Substitutions in an antibody Fv modelled against a mycobacterial YCII-related domain-containing protein

The target was a YCII-related domain-containing protein from Mycobacterium, with the sequence: MSTSAHQSALGVGHEVLYFVFSELAGQEPDAIFARLDDHLKFLSQLSSDGILVMGGPLETAEGANSGNGIYVVRAESLAAAEQIVARDPLHQSGIRIPRVNRWNRKKDWSTLPGPGERPWSS

The starting heavy and light variable domains, each numbered sequentially, were: VH: QVQLLESGGKLVKPGGSLRLSCAASGFIFDFFAMIWIRQAPGKGLEWISYISSDGSEKIYADSLMGRFTISRDNAKNSLYLQMNSLRTEDTAVYYCARVVEFWYSKDSRLHLINHWGQGTLVTVSS VL: DIVMTQSPLSLPVTPGEPASISCRSSQSLLDEKGKNLLEWYLQKPGQSPQLLIYLNKPSSSGVPDRFSGSGSGTDFTLKISRVEAEDAGVYYCMQSLQWPLTFGGGTKVEIK

Computed backbone of the complex, before any changes:
Amino acid sequence: MSTSAHQSALGVGHEVLYFVFSELAGQEPDAIFARLDDHLKFLSQLSSDGILVMGGPLETAEGANSGNGIYVVRAESLAAAEQIVARDPLHQSGIRIPRVNRWNRKKDWSTLPGPGERPWSS
Amino acid sequence: QVQLLESGGKLVKPGGSLRLSCAASGFIFDFFAMIWIRQAPGKGLEWISYISSDGSEKIYADSLMGRFTISRDNAKNSLYLQMNSLRTEDTAVYYCARVVEFWYSKDSRLHLINHWGQGTLVTVSS
Amino acid sequence: DIVMTQSPLSLPVTPGEPASISCRSSQSLLDEKGKNLLEWYLQKPGQSPQLLIYLNKPSSSGVPDRFSGSGSGTDFTLKISRVEAEDAGVYYCMQSLQWPLTFGGGTKVEIK
């Protein structure tokens, strides 16, 4: 009851999410156009289901569209997140390759632990 | 299914005003820039206005001479064109269209007009 | 403004025969990455325009193989290797390099 697969080991001030880095598999950046509408419908469905937290395309340092993107999902486990992410049309087509990581998001950065408090709990 | 549906075209007298609407569905509206393009009867295509996905950038053809205003309401998935001081040469079918933008640099951007509405006819006549 | 000039104005074609449509721009459409920012649109009778080709590509997924862009800089050609009945309509080139976006005057392809 006190701990589950989706609960952060750092306590209730953190939440467990899954960060997705979705990177081109060597194609030109405009290759994403072949699946863009399907990809956006997929993300829209994830948002409607309460799964998608945030996301968007990345730029290069020069301000160009890189063809890469990031997004963050809720899932019961890393394996469940990987199954969700595998359904992305850009991943299914091989245009992008995902990396999925468990992310312990700190919810509030305005408050520091007091003296004697641990940064995380047991 | 991406759908764009224009409305509001009708007969107006010169000097009049008219507001066109475009209802969007089947896609994430606030991810895309939108444009208006017109086609006078028996003539070619003329781009007339652009609005960025968040509405922060608006661009107009110089031929409009400041008479038209593009706007969008992302909460309602809607695009608008306010047309003032209408002239007979504004008679055309007006299309709204979705633009996929891909920028190769800050100064180089591809604009794909990959979905068009059915158009709405504006007739400006005495 | 970049002026786009198309020829011919009208192109009657027998089904199964090739067709070529010329588009000329008043300045180069090459960007700093070597891309030709030119698009082709088809407006079938009674329909809205539709995107056919971007970057003047010689081949594109999702586009019938018979359509191909060729040329670079200021001179562009849309080639249709074997015209079919559904290819009838008005073809427009458009430059995407700079504002205002400008279209050619159109080439009407008629099936005989």

No experimental measurements were used, and all structures and binding effects are computational predictions.

In step 1, once heavy F31I was introduced, the predicted interaction with the target remained essentially unaltered. Heavy Phe31, in CDR-H1, had rested against target Leu40 and Pro57, whereas isoleucine reached only Leu40. The proline contact therefore appeared to contribute little. The starting design remained the reference.

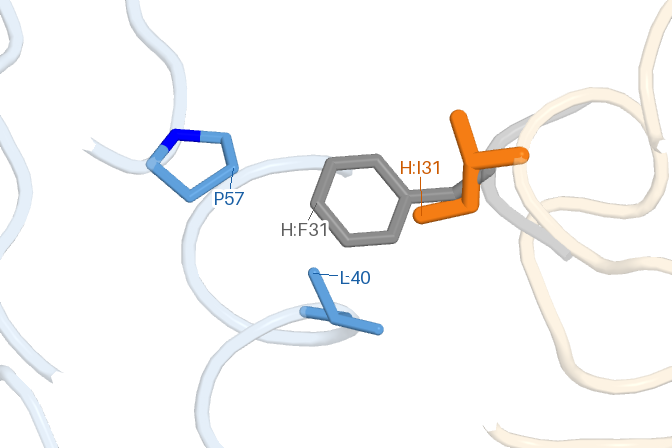
Heavy F31I with target Leu40 and Pro57, showing the old side chain in gray, the new one in orange and target residues in blue. Throughout, dashed lines are the polar contacts of just the one model drawn; some don't hold up in repeat predictions, and the text doesn't count them.

In step 2, the variant carrying heavy V100F and F102M, both in CDR-H3, showed better predicted binding. Heavy Val100 had contacted target Phe33 and Leu36, and phenylalanine kept only Leu36. At heavy position 102, methionine retained target Pro29 and Asn65 but exchanged Asp30 and Phe33 for Ile32. Heavy Asn114 and light Leu51 now lay against target Phe33. A flexible methionine may have suited this largely nonpolar helical surface, although the two effects could not be separated. This variant became the reference.

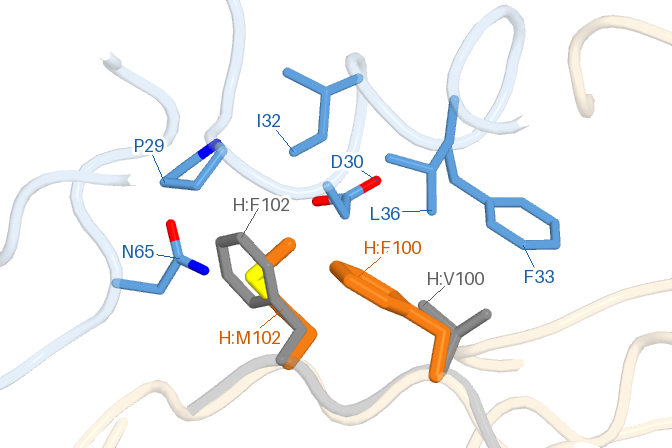
Heavy V100F and F102M with target Pro29, Asp30, Ile32, Phe33, Leu36 and Asn65.

In step 3, the affinity of the variant with heavy W103S and light K57Y was estimated to be lower than that of the reference. Heavy Trp103 had covered target Glu59, Ala64 and Asn65 and hydrogen-bonded to Glu59 and the Gly63 backbone. Serine preserved only the main-chain bond to Asn65. In CDR-L2, light Lys57 had formed a salt bridge with target Asp30, which the uncharged tyrosine merely grazed. Light Tyr54 also lost a hydrogen bond to Asp30, while heavy Tyr104 gained one. Either substitution could have been responsible, and neither was kept.

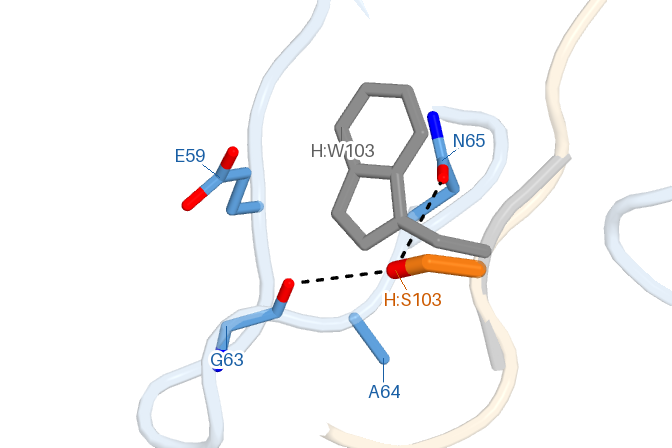
Heavy W103S with target Glu59, Gly63, Ala64 and Asn65.

In step 4, with heavy A33T and light K35R, the binder was predicted to hold the target about as tightly as the reference did. Neither residue at heavy position 33 made a lasting contact. Light Lys35, in CDR-L1, had formed a salt bridge with target Glu28, but arginine only brushed it despite carrying the same charge. Heavy Tyr104 gained a hydrogen bond to target Asp30, and light Tyr54 lost one to that residue's backbone. The salt bridge seemed dispensable or compensated, and the reference was unchanged.

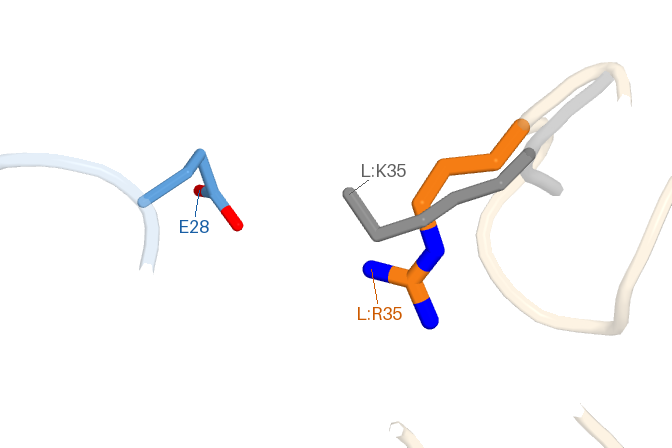
Light K35R with target Glu28.

In step 5, the binder with heavy M102F, W103G and D107G roughly matched the reference in predicted binding. The restored heavy Phe102 regained target Asp30 and Phe33 in place of Ile32. Heavy Gly103 kept only the main-chain bond to target Asn65, and heavy position 107 had no stable contact before or after. Heavy Tyr104 settled against target Asp30 and hydrogen-bonded to it, while light Tyr54 lost its bond to the Asp30 backbone. The tryptophan's many contacts may thus have been worth less than they appeared, unless the other changes offset their loss. The substitutions were not retained.

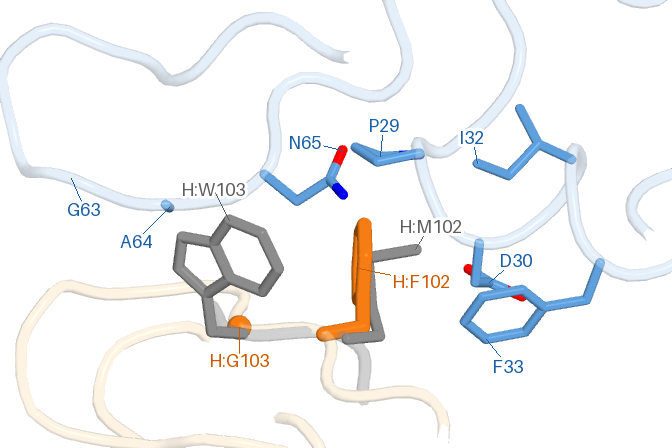
Heavy M102F and W103G with target Pro29, Asp30, Ile32, Phe33, Gly63, Ala64 and Asn65.

In step 6, with heavy F31Y and light S59A and S60N, the modelled association seemed to improve. Heavy Tyr31 lay against target Leu40, as phenylalanine had. In CDR-L2, light Ala59 made marginal contact with target Phe33, where serine had made no steady one, and light position 60 stayed uninvolved. Heavy Phe100 gained target Ile32, while heavy His115 lost a hydrogen bond to target Asp37. These small shifts did not clearly explain the improvement. All three substitutions entered the new reference.

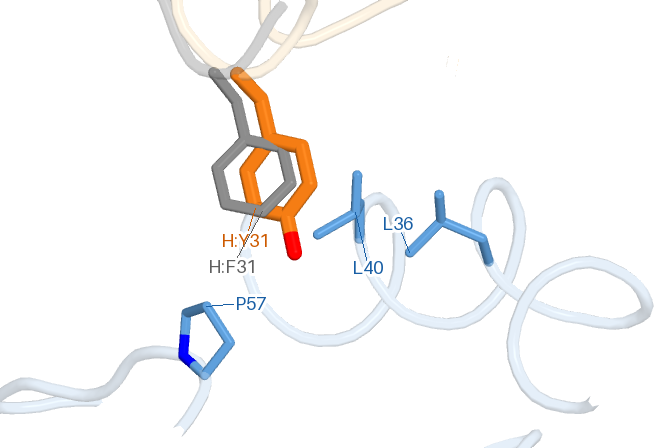
Heavy F31Y with target Leu36, Leu40 and Pro57.

In step 7, once heavy I28Y and L110K were introduced, the predicted interaction weakened sharply. Heavy Ile28, in CDR-H1, had lightly touched target Leu40, whereas tyrosine lay against Ser44. Heavy position 110, in CDR-H3, made no steady contact as leucine or lysine. Despite new contacts from heavy Met102 and light Lys35, heavy Phe32, Phe100 and Asn114 lost target Leu36, Ile32 and Phe33, respectively. Either the bulky ring or the new charge may have disturbed how the loops sat on the target helix. The variant was discarded.

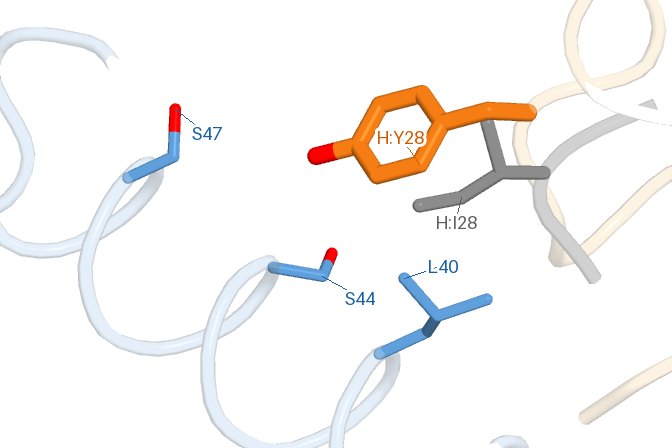
Heavy I28Y with target Leu40, Ser44 and Ser47.

In step 8, the heavy W103S variant showed essentially unchanged predicted binding. Serine gave up the tryptophan's side-chain contacts with the target loop around Glu59, Gly63 and Ala64, but main-chain hydrogen bonding to Asn65 persisted. Light Tyr54 lost its bond to the target Asp30 backbone. The indole ring thus appeared dispensable, which pointed to light K57Y as the likelier cause of the decline in step 3, although the reference had changed since then. Heavy Trp103 was kept.

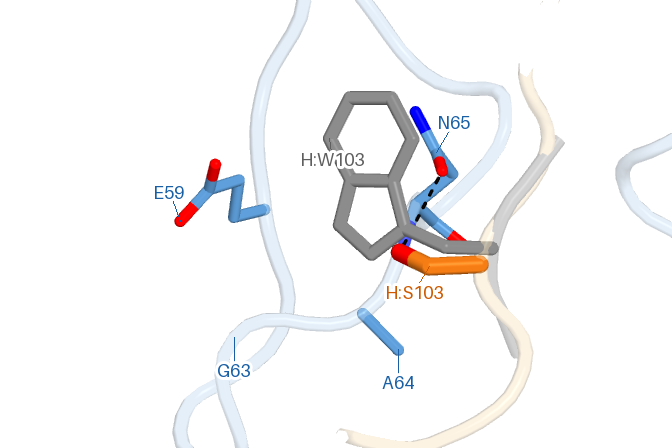
Heavy W103S with target Glu59, Gly63, Ala64 and Asn65.

In step 9, the affinity of the variant with heavy H115Y and light Y54L was estimated to be far lower than that of the reference. Heavy position 115 only skimmed target Asp37 with either side chain. Light Tyr54, a framework residue, had hydrogen-bonded to the side chain and backbone of target Asp30 and rested against Asp30 and Phe33. Leucine, which has no hydroxyl, kept only Phe33. Light Lys35 and Leu55 picked up Asp30, but heavy Phe32, Phe100 and Met102 lost contacts. Removal of the tyrosine's hydrogen bonds was a plausible but unisolated cause, and the reference stood.

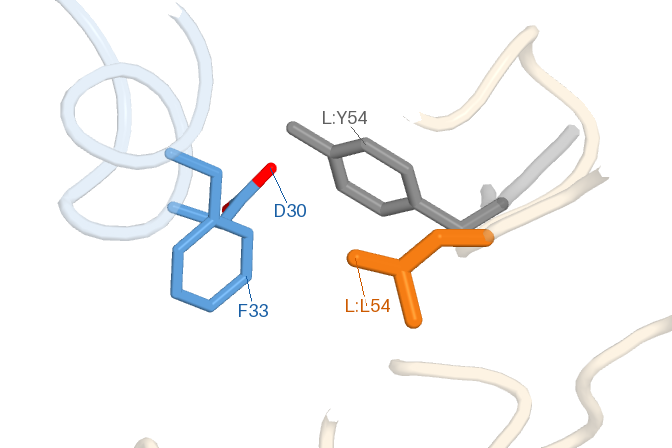
Light Y54L with target Asp30 and Phe33.

In step 10, with heavy I28V and Y31A and light L30V, the binder was predicted to bind much like the reference. Heavy Val28 sat more closely against target Leu40 than isoleucine had, while heavy Ala31 retained little of the tyrosine's contact there. Light position 30 made no steady contact in either form. The heavy Gly26 backbone gained a hydrogen bond to target Lys41, while heavy Phe100 lost target Ile32 and light Tyr54 lost its bond to the Asp30 backbone. A ring at heavy position 31 did not appear essential in this combination. None of the substitutions was adopted.

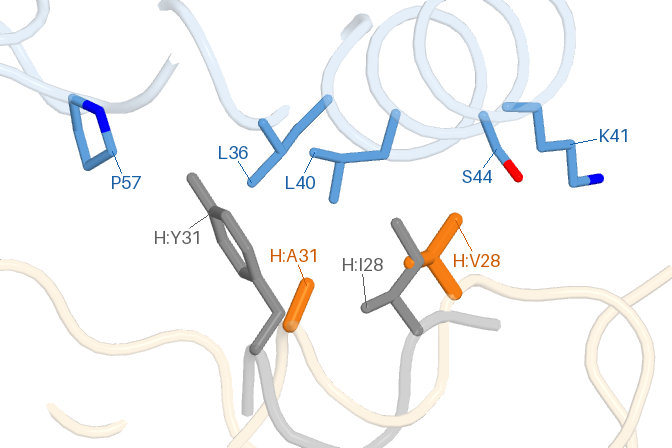
Heavy I28V and Y31A with target Leu36, Leu40, Lys41, Ser44 and Pro57.

In step 11, the binder with heavy I28L and Y104W and light Y54A fell far short of the reference in predicted binding. Heavy Leu28 traded a faint contact with target Leu40 for one with Ser44. Heavy Tyr104, in CDR-H3, had hydrogen-bonded to target Asp30, but tryptophan only brushed Asp30 and Ala64. Light Ala54 kept none of the tyrosine's contacts with Asp30 and Phe33. Heavy Phe32 and Phe100 again lost target Leu36 and Ile32. Depriving Asp30 of both hydroxyl partners probably contributed, and the variant was set aside.

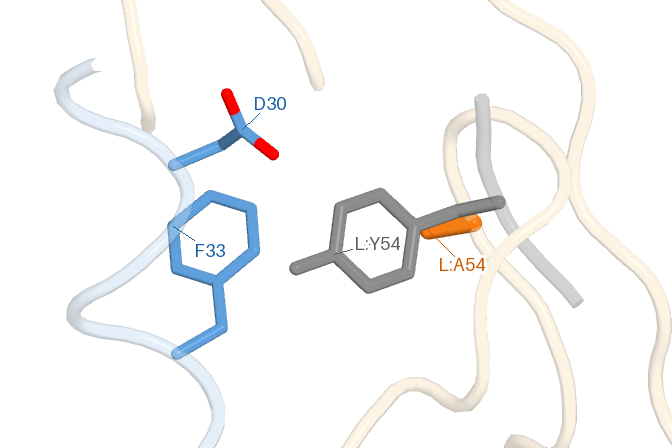
Light Y54A with target Asp30 and Phe33.

In step 12, with heavy I28V alone, the modelled association seemed to hold. Valine again made fuller contact with target Leu40 than isoleucine, and nothing else shifted. Either beta-branched residue appeared adequate here, and the reference kept heavy Ile28.

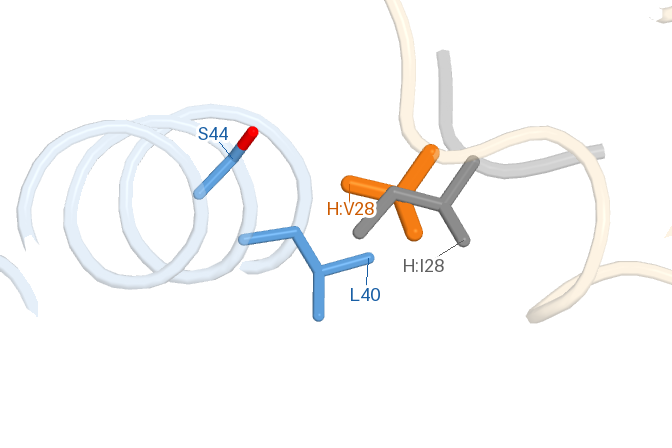
Heavy I28V with target Leu40 and Ser44.

In step 13, once heavy Y104S and L110G and light A59H were introduced, the predicted interaction became much weaker. Heavy Ser104 lost the hydrogen bond to target Asp30, presumably being too short, and light His59 lost the slight contact with target Phe33. Heavy position 110 still made no steady contact, but heavy Met102 came away from target Pro29, Ile32 and Asn65. This suggested a rearranged CDR-H3, perhaps loosened by the glycine, which new contacts elsewhere with target Asp30 and Pro57 did not offset. The reference was retained.

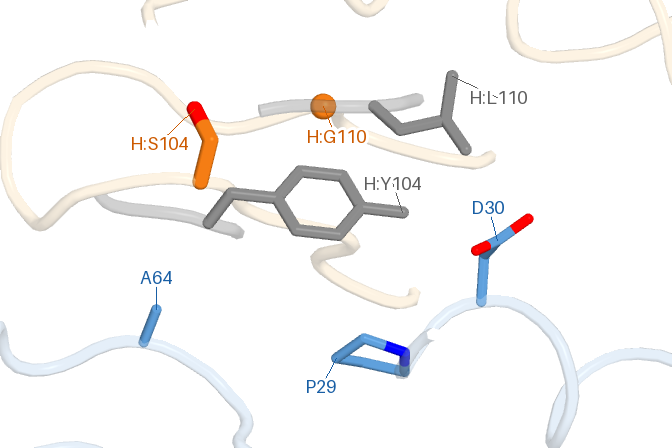
Heavy Y104S and L110G with target Pro29, Asp30 and Ala64.

In step 14, the heavy F100L variant showed better predicted binding. Phenylalanine had contacted target Ile32, Phe33 and Leu36, whereas leucine engaged only Phe33. Heavy Met102 gained Phe33 as heavy Asn114 and light Leu51 released it. The heavy Gly26 backbone bonded to target Lys41, and light Tyr54 lost its bond to the Asp30 backbone. The extent of contact did not explain the gain, but the smaller side chain may have let the loop fit more comfortably around Phe33. This variant became the reference.

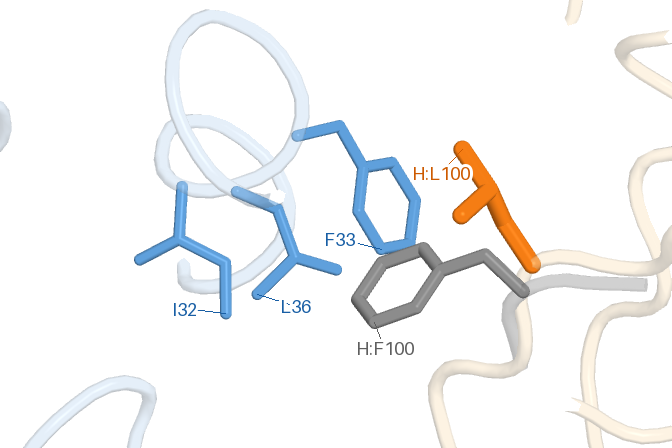
Heavy F100L with target Ile32, Phe33 and Leu36.

In step 15, the affinity of the variant with heavy F32Y and Y104S was estimated to be lower than that of the reference. Heavy Tyr32 preserved the phenylalanine's contacts with target Leu36 and Leu40 and added a hydrogen bond to Asp37. Heavy Ser104 lost the tyrosine's contact with target Pro29 and its hydrogen bond to Asp30, and only grazed Ala64. That loss was the likelier cause, though it was not isolated. Neither substitution was kept.

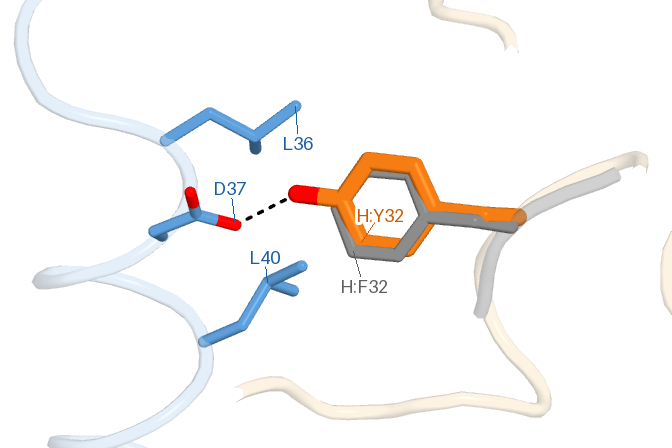
Heavy F32Y with target Leu36, Asp37 and Leu40.

The best design overall came from step 14 and carried heavy F31Y, V100L and F102M and light S59A and S60N. It was predicted to bind far better than the starting design, with a confidently modelled interface.

Its sequence was: VH: QVQLLESGGKLVKPGGSLRLSCAASGFIFDYFAMIWIRQAPGKGLEWISYISSDGSEKIYADSLMGRFTISRDNAKNSLYLQMNSLRTEDTAVYYCARVLEMWYSKDSRLHLINHWGQGTLVTVSS VL: DIVMTQSPLSLPVTPGEPASISCRSSQSLLDEKGKNLLEWYLQKPGQSPQLLIYLNKPANSGVPDRFSGSGSGTDFTLKISRVEAEDAGVYYCMQSLQWPLTFGGGTKVEIK

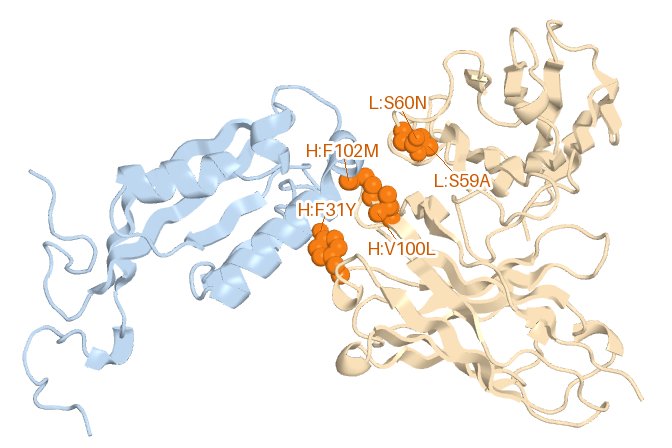
The final complex, with the target in pale blue, the binder in pale orange and side chains that differ from the start as orange spheres.

Overall, the predictions favored nonpolar coverage of the target's helical face from Pro29 to Leu40, together with polar partners for its aspartates. Around target Phe33, heavy Leu100, Met102 and Leu112 supplied aliphatic contacts, and leucine in place of phenylalanine at position 100 was the only improvement traced to a single substitution. Heavy Phe32 and Tyr31 covered target Leu36 and Leu40, although position 31 tolerated smaller residues. Target Asp30 appeared best served by tyrosines at light 54 and heavy 104 and a lysine at light 57. Heavy Arg98 formed a salt bridge with target Asp37 but was never varied.

The predictions were more permissive at heavy position 103, where the main-chain bond to target Asn65 survived without the tryptophan, and at light position 35. They disfavored every variant that replaced a side chain at light 54, light 57 or heavy 104. They also disfavored those that replaced heavy Leu110 or put anything other than isoleucine or valine at heavy 28. Because these substitutions always came with others, each remained a suspected liability rather than an isolated one.